Designing a minibinder against acetyl xylan esterase

The surface that the binder covers on its target, acetyl xylan esterase from Actinomycetes, is a largely nonpolar patch of helices and loops with polar and charged side chains around it. The binder is an 83-residue minibinder that meets this patch with its first two helices and the loop between them.

The target sequence, which may be one domain of the protein: MSDAVIGKLADWIKEKNPEILELPEDLDIVETRTVTSLQFVEFLLYIEELRGSPIPADAMEIDSFRTLRSIADRHFAPTLATGE

The starting binder: RPFSPASKRMLARLRFLLELFIGELFRPDEVARVFELVIEAMRREIPPEEREDRRVIEGILDLAIAGPEGGWPEAMRLLRALV

Backbone model:
């Protein structure tokens, strides 16, 4: 369920950045520099861990990672065939 | 020039991260550290018998670490051609 994924993603970011109290699911974490570049690489690895599989090459594009909602929708959708 | 699936994913990761630095969405002060983490991942994810794939990826990593005046335009050109 995407809400559970969004919660886990937000928790990871807050654990690394304790000063963040609220992390809206539609906040652009790339544009606002919510995480450092090093944290973002670690976040990608965490996303792959949550997925249980590597992110495919054709899904590796910036807009899908801008918000927790887009990450959940683009990389955690049940059966990737629904958009086909 | 058929890259293995793991190599293709690594090249896409490199392109994605480099685009963030080129677009100034991430500040460049950790460029070397970021791409050193990618080197460590390459050593785990790409079998050593894939020597040509590794050599291509290492060359692009060297260009990425060299920075905006030293290597980013060439690294990006190669990544766009390969991915």
């Amino acid at each position: 369920m995407s809400d559970a994924v969004i919660g886990k993603l937000a928790d990871w970011i807050k654990e690394k950045n304790p000063e963040i109290l609220e992390l809206p699911e539609d906040l652009d974490i790339v544009e606002t520099r919510t995480v450092t570049s090093l944290q973002f690489v670690e976040f990608l690895l965490y996303i792959e861990e949550l997925r249980g599989s590597p992110i495919p090459a054709d899904a590796m594009e910036i807009d899908s990672f801008r918000t927790l909602r887009s990450i959940a929708d683009r990389h955690f959708a049940p059966t990737l065939a629904t958009g086909e | 020039r058929p890259f293995s699936p793991a190599s293709k994913r690594m090249l896409a990761r490199l392109r994605f991260l480099l685009e963030l630095f080129i677009g100034e969405l991430f500040r460049p002060d950790e460029v070397a550290r970021v791409f050193e983490l990618v080197i460590e991942a390459m050593r785990r994810e790409i079998p050593p018998e894939e020597r040509e794939d590794r050599r291509v990826i290492e060359g692009i990593l060297d260009l990425a670490i060299a920075g905006p005046e030293g290597g980013w335009p060439e690294a990006m050109r190669l990544l766009r051609a390969l991915v």

All structures and effects described here are predictions from models, and none has been checked by experiment. Each mutant is compared with the parent, meaning the best design so far, and its edits are carried forward only if it improves on that parent. Edits are always in the binder, and the residues they touch are the target's.

1. Binder Leu20, in helix 1, rests against target Phe40 and Ile62. With leucine 20 to glutamine, does the binder become less sticky toward the target? No, it is predicted to be about equally sticky. Glutamine keeps Ile62 and loses Phe40, which suggests that the position tolerates a polar tip. The parent stays.

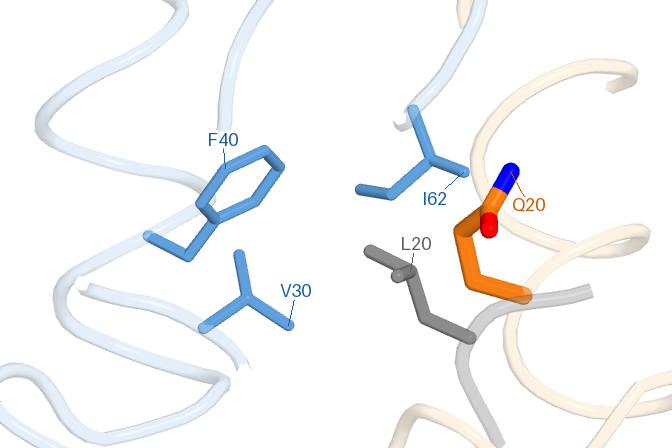
Leucine 20 to glutamine, with the old side chain in gray, the new one in orange, and target Val30, Phe40 and Ile62 in blue. Throughout, dashed lines are the polar contacts of just the one model drawn; the text follows the consensus of the predictions, so the two can differ.

2. In the binder's loop, Leu25 touches target Val30 and forms a backbone hydrogen bond to target Arg33, while Phe26 lies against target Ser37 and Phe40. Tighter or looser binding after leucine 25 to glutamine and phenylalanine 26 to leucine? Neither, really, in the model. Gln25 has no lasting contact and Leu26 keeps only Ser37. Binder Glu24 trades its backbone hydrogen bond to target Arg33 for a salt bridge, perhaps offsetting the losses.

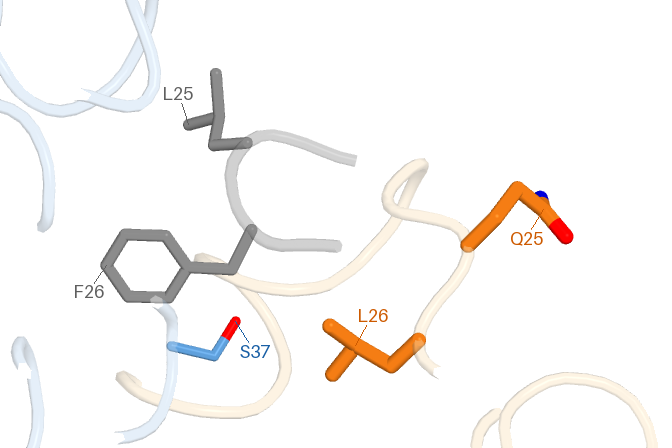
Leucine 25 to glutamine and phenylalanine 26 to leucine near target Ser37, with the old binder laid onto the new pose.

3. In helix 1, binder Ala12 touches target Ala57, and binder Phe21 touches target Ser37. Do alanine 12 to leucine and phenylalanine 21 to leucine make the binder stick better? No, they make predicted binding worse. The model cannot place this mutant reliably, so its contacts offer no explanation and either edit could be responsible.

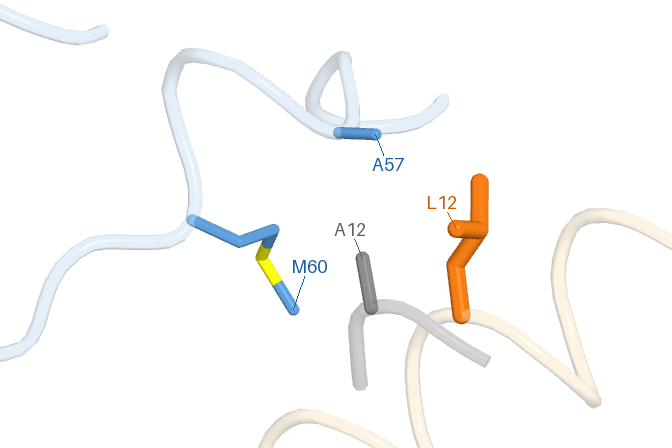
Alanine 12 to leucine beside target Ala57 and Met60.

4. Binder Phe16, in helix 1, sits among target Phe40, Leu44, Met60, Glu61, Ile62 and Phe65. Does phenylalanine 16 to asparagine impair binding? Yes, predicted binding is severely impaired. No dependable bound arrangement emerges. An amide probably fares badly in this greasy pocket because it gives up water without finding new hydrogen-bond partners.

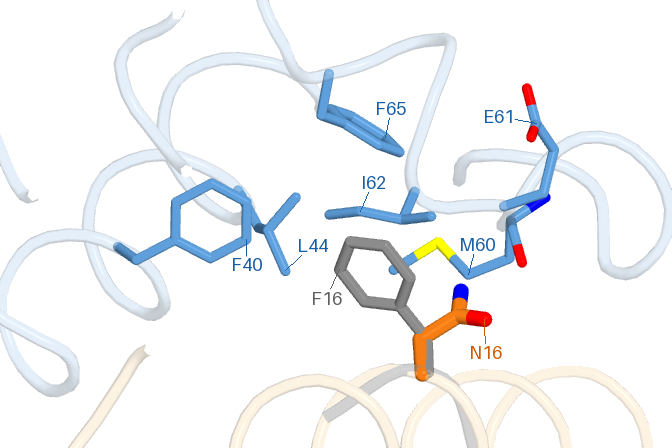
Phenylalanine 16 to asparagine, laid onto the parent's pose, among target Phe40, Leu44, Met60, Glu61, Ile62 and Phe65.

5. Binder Arg13, in helix 1, forms a salt bridge with target Glu48 and leans on Met60. Binder Val34, in helix 2, touches target Ser37 and Val41. What are arginine 13 to valine and valine 34 to tryptophan likely to do to binding? They are predicted to diminish it greatly. The mutant's placement is uncertain, and the lost charge pair, crowding by tryptophan, or both could be the cause.

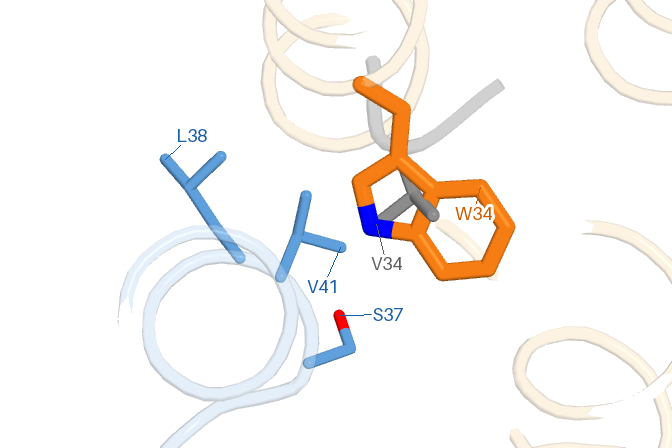
Valine 34 to tryptophan beside target Ser37, Leu38 and Val41.

6. Binder Arg13 pairs with target Glu48, while binder Glu30, in helix 2, hydrogen-bonds to target Ser37 and the backbone of Leu38. Would arginine 13 to glutamate with glutamate 30 to tyrosine be a step backward? Yes, computed binding worsens sharply. The model settles on no convincing complex. Repulsion between the new glutamate and target Glu48 is plausible, though the tyrosine may contribute too.

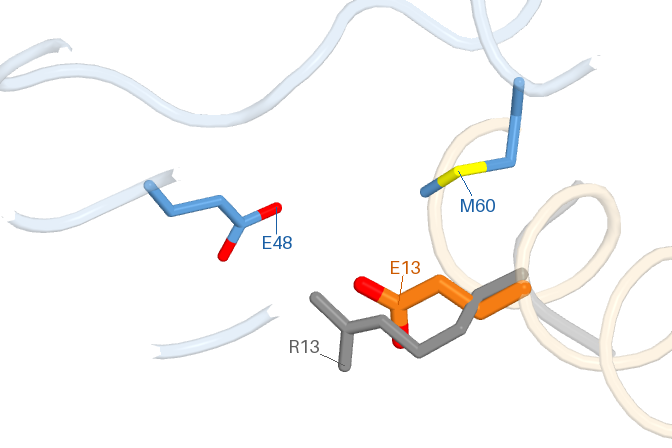
Arginine 13 to glutamate beside target Glu48 and Met60.

7. Binder Leu17, in helix 1, touches target Val41, and Arg27 in the binder's loop lies near the similarly charged target Arg33. With leucine 17 to valine and arginine 27 to aspartate, does the binder become less sticky? No, it is expected to be about as sticky. Val17 only grazes Val41, while Asp27 makes a backbone hydrogen bond to target Ser37. Poorer packing and relief of charge repulsion may cancel out.

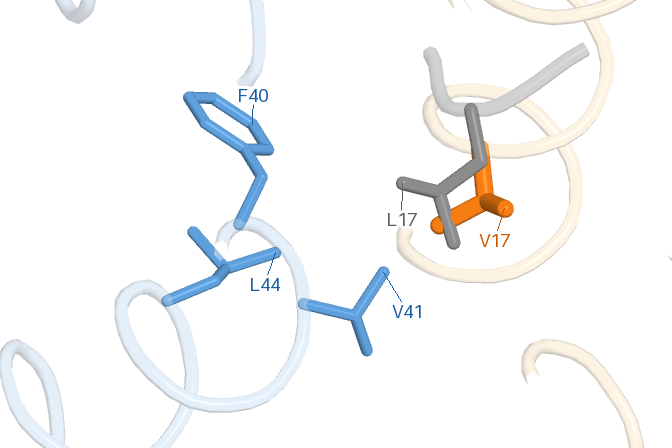
Leucine 17 to valine beside target Phe40, Val41 and Leu44.

8. Binder Arg13 reaches both Glu48 and Met60 on the target. Tighter or looser binding after arginine 13 to asparagine alone? Looser, the model predicts. Asparagine loses the salt bridge and hardly reaches Met60. This single edit suggests that arginine's positive charge, its length or both are useful here.

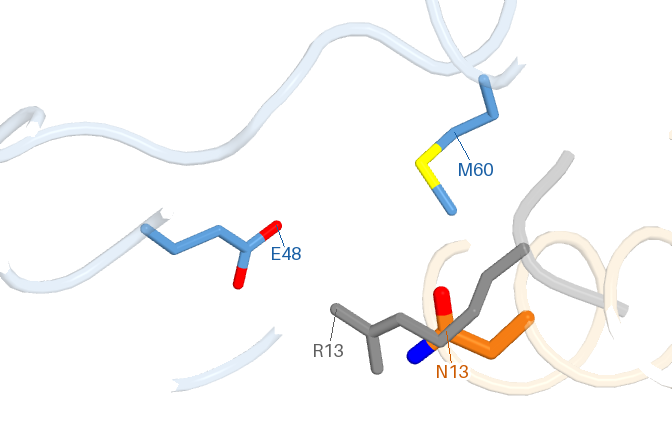
Arginine 13 to asparagine beside target Glu48 and Met60.

9. Binder Leu25 contacts target Val30 and Arg33, and binder Val34 meets target Ser37 and Val41. Do leucine 25 to glycine and valine 34 to alanine make the binder stick better? Yes, they greatly improve predicted binding. Gly25 just brushes Arg33 and Ala34 keeps only Ser37, but binder Leu17 and Phe21 now reach target Phe40, and binder Leu20 reaches target Val30. Smaller side chains may let helix 1 settle closer, though neither edit can be credited alone. This mutant becomes the parent.

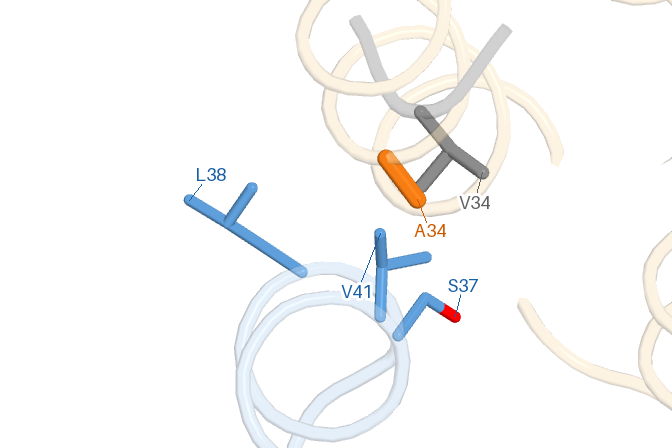
Valine 34 to alanine beside target Ser37, Leu38 and Val41.

10. Binder Glu19, in helix 1, skims target Ile62, and binder Phe26 now lies against target Val30, Arg33 and Ser37. Do glutamate 19 to arginine and phenylalanine 26 to leucine impair binding? Yes, modelled binding is badly impaired. Arg19 also only skims Ile62, Leu26 keeps just Ser37, and binder Leu17 and Phe21 lose target Phe40. Leu26 is tolerated in mutant 2, so either the ring matters more in this parent or the charge reversal is costly.

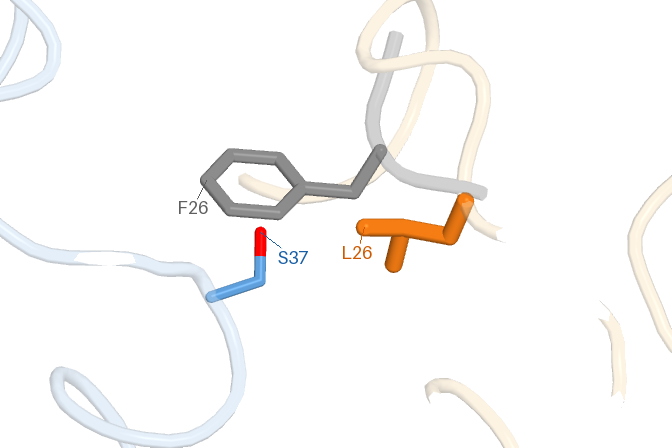
Phenylalanine 26 to leucine near target Ser37, with the old binder laid onto the new pose.

11. Binder Leu17 touches target Phe40 and Val41, while binder Glu30 rests on target Thr36 and Ser37 and hydrogen-bonds to the latter's backbone. What are leucine 17 to valine and glutamate 30 to threonine likely to do to binding? They are expected to diminish it greatly. Val17 keeps only Val41, and Thr30 makes no stable contact. Both may be too short for this parent's fit, although mutant 7 tolerates Val17 in another setting.

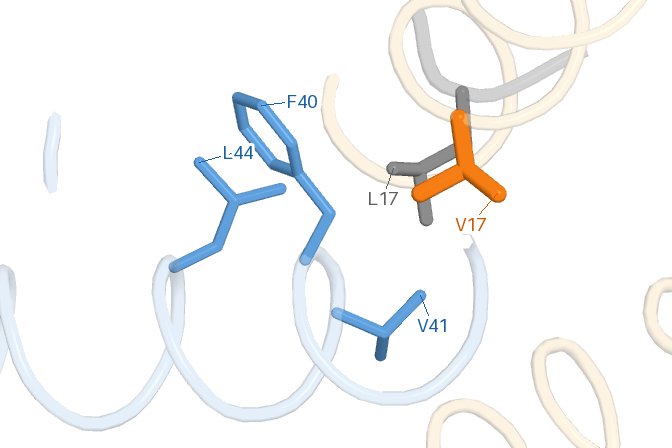
Leucine 17 to valine beside target Phe40, Val41 and Leu44.

12. Binder Phe21 covers target Ser37, Phe40 and Val41, and binder Ala34 touches target Ser37. Would phenylalanine 21 to tyrosine with alanine 34 to leucine be a step backward? Yes, predicted binding becomes far worse. Tyr21 has no consistent contact, while Leu34 reaches target Leu38 and Val41. The added hydroxyl or the bulkier leucine may disturb the seating of helix 1.

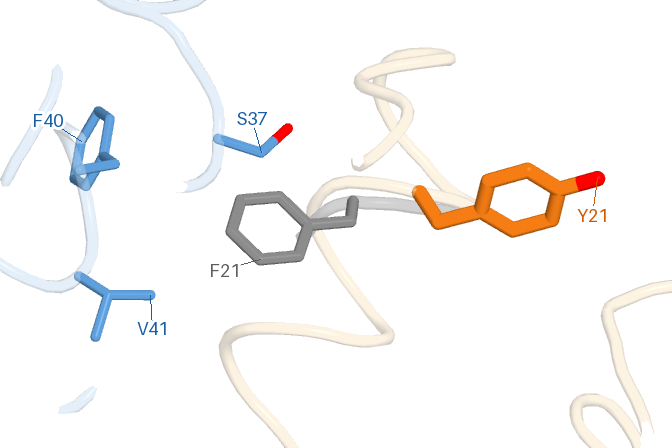
Phenylalanine 21 to tyrosine beside target Ser37, Phe40 and Val41.

13. Binder Ala12 touches target Ala57, and binder Leu20 sits against target Val30, Phe40 and Ile62. With alanine 12 to tryptophan and leucine 20 to methionine, does the binder become less sticky? Yes, it is predicted to be less sticky. Trp12 gains no partner beyond Ala57, and Met20 loses Val30. Mutant 3 also enlarges position 12, so bulk there may be unwelcome, but neither mutant isolates it.

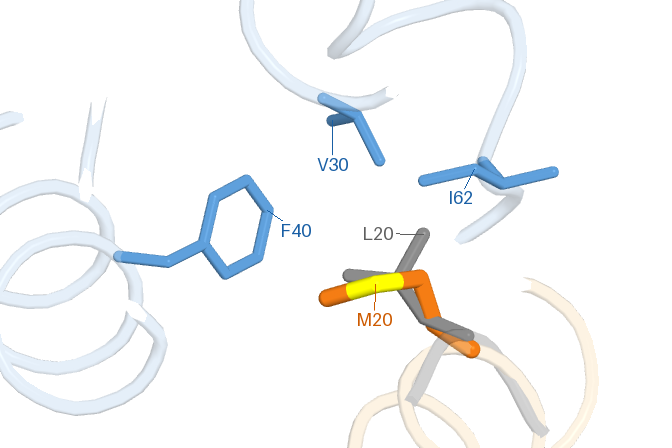
Leucine 20 to methionine beside target Val30, Phe40 and Ile62.

14. The ring of binder Phe21 lies against target Ser37, Phe40 and Val41. Tighter or looser binding after phenylalanine 21 to tyrosine alone? Much looser, by computation. Tyrosine touches Ser37 and hydrogen-bonds to its backbone but leaves Phe40 and Val41. The new bond apparently cannot repay the lost nonpolar packing, and this edit could account for mutant 12 by itself.

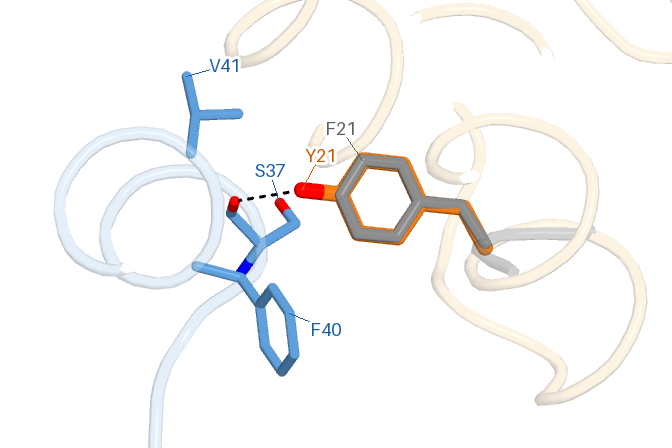
Phenylalanine 21 to tyrosine beside target Ser37, Phe40 and Val41.

15. Neither binder Ala41, in helix 2, nor binder Leu61, in helix 3, keeps in contact with the target. Do alanine 41 to glutamine and leucine 61 to isoleucine make the binder stick better? Yes, they improve predicted binding. Gln41 reaches target Leu45, binder Leu17 gains target Leu44, and Ile61 still makes no lasting contact. Glutamine's length may extend the interface, though an indirect effect of isoleucine remains possible. Both edits pass into the new parent.

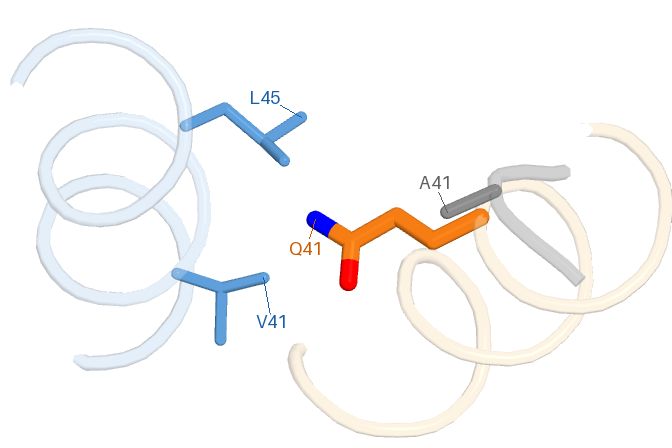
Alanine 41 to glutamine beside target Val41 and Leu45.

16. Binder Phe21 now touches target Ser37 and Val41, and binder Glu45, in helix 2, lies near the negative charge of target Glu48. Do phenylalanine 21 to serine and glutamate 45 to leucine impair binding? Yes, computed binding is heavily impaired. Ser21 scarcely reaches Ser37, and the new leucine finds no stable partner. Loss of the ring's packing is the likelier cause.

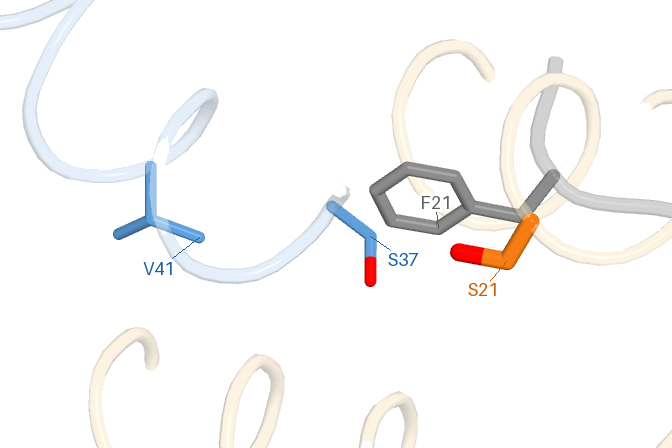
Phenylalanine 21 to serine beside target Ser37 and Val41.

17. Binder Glu45 sits close to target Glu48 in the parent. What is glutamate 45 to leucine alone likely to do to binding? Likely nothing much, the model predicts. Leucine removes the like-charge pairing without making a contact of its own, so that repulsion seems to cost little. This points to the serine as the trouble in mutant 16. The parent stays.

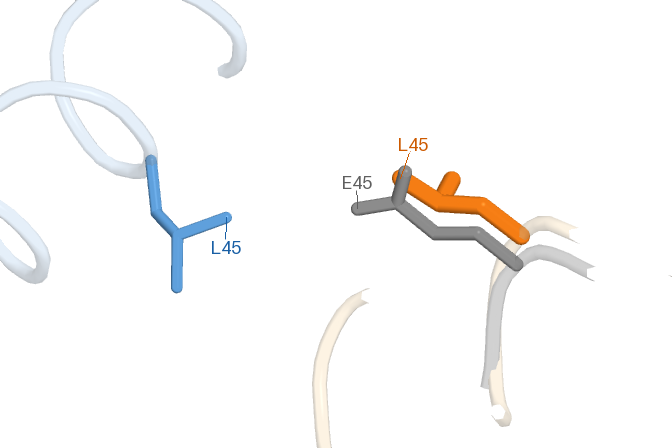
Glutamate 45 to leucine in the binder, beside the target's Leu45.

18. Binder Phe16 occupies the pocket formed by target Phe40, Leu44, Met60, Glu61, Ile62 and Phe65. Would phenylalanine 16 to valine be a step backward? No, it is a step forward in predicted binding. Valine keeps Met60, Ile62 and Phe65, while binder Arg9 gains target Pro56 and Ala57, and binder Ala12 gains target Met60. Unlike asparagine, valine is nonpolar, and being smaller than phenylalanine may let this end of helix 1 lie closer. The edit is kept.

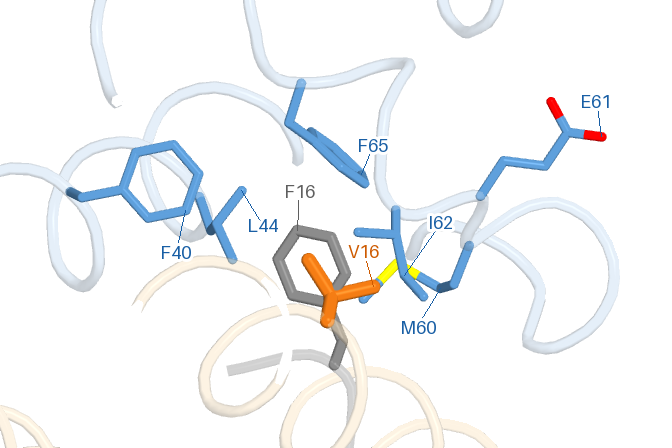
Phenylalanine 16 to valine among target Phe40, Leu44, Met60, Glu61, Ile62 and Phe65.

Mutant 18 is the best design overall, with a confidently modelled interface and far better predicted binding than the starting binder. It carries phenylalanine 16 to valine, leucine 25 to glycine, valine 34 to alanine, alanine 41 to glutamine and leucine 61 to isoleucine.

Its sequence: RPFSPASKRMLARLRVLLELFIGEGFRPDEVARAFELVIEQMRREIPPEEREDRRVIEGIIDLAIAGPEGGWPEAMRLLRALV

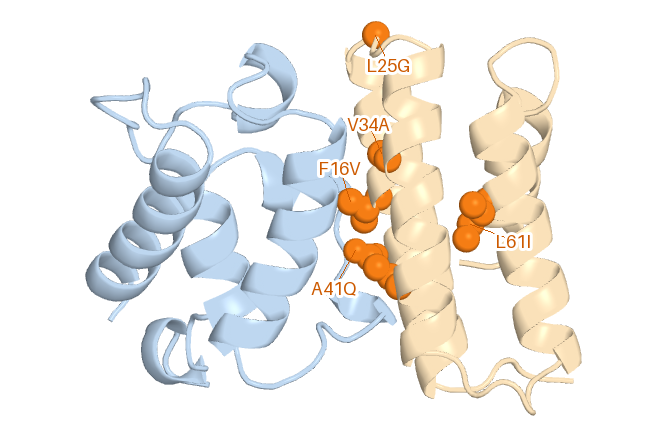
The whole final complex, with the target in pale blue, the binder in pale orange, and side chains that differ from the start as orange spheres.

Against this target, the predictions favor a nonpolar face on binder helix 1. Binder Val16 meets target Met60, Ile62 and Phe65, while binder Leu17, Leu20 and Phe21 gather around target Phe40. Position 16 does best with a compact nonpolar side chain, whereas position 21 favors phenylalanine over every replacement tried. Beside them, a long, positive side chain at binder position 13 pairs with target Glu48.

In the binder's loop and helix 2, where the evidence comes mostly from paired edits, the predictions favor small residues at positions 25 and 34, Phe26 and Glu30 next to target Ser37, and a glutamine at 41 that reaches target Leu45. They argue against a polar amide at 16, a hydroxyl at 21 and loss of the arginine at 13, and less firmly against bulk at 12 or 34. Side chains that let the whole helix sit well appear to matter more than those that simply touch the most target residues.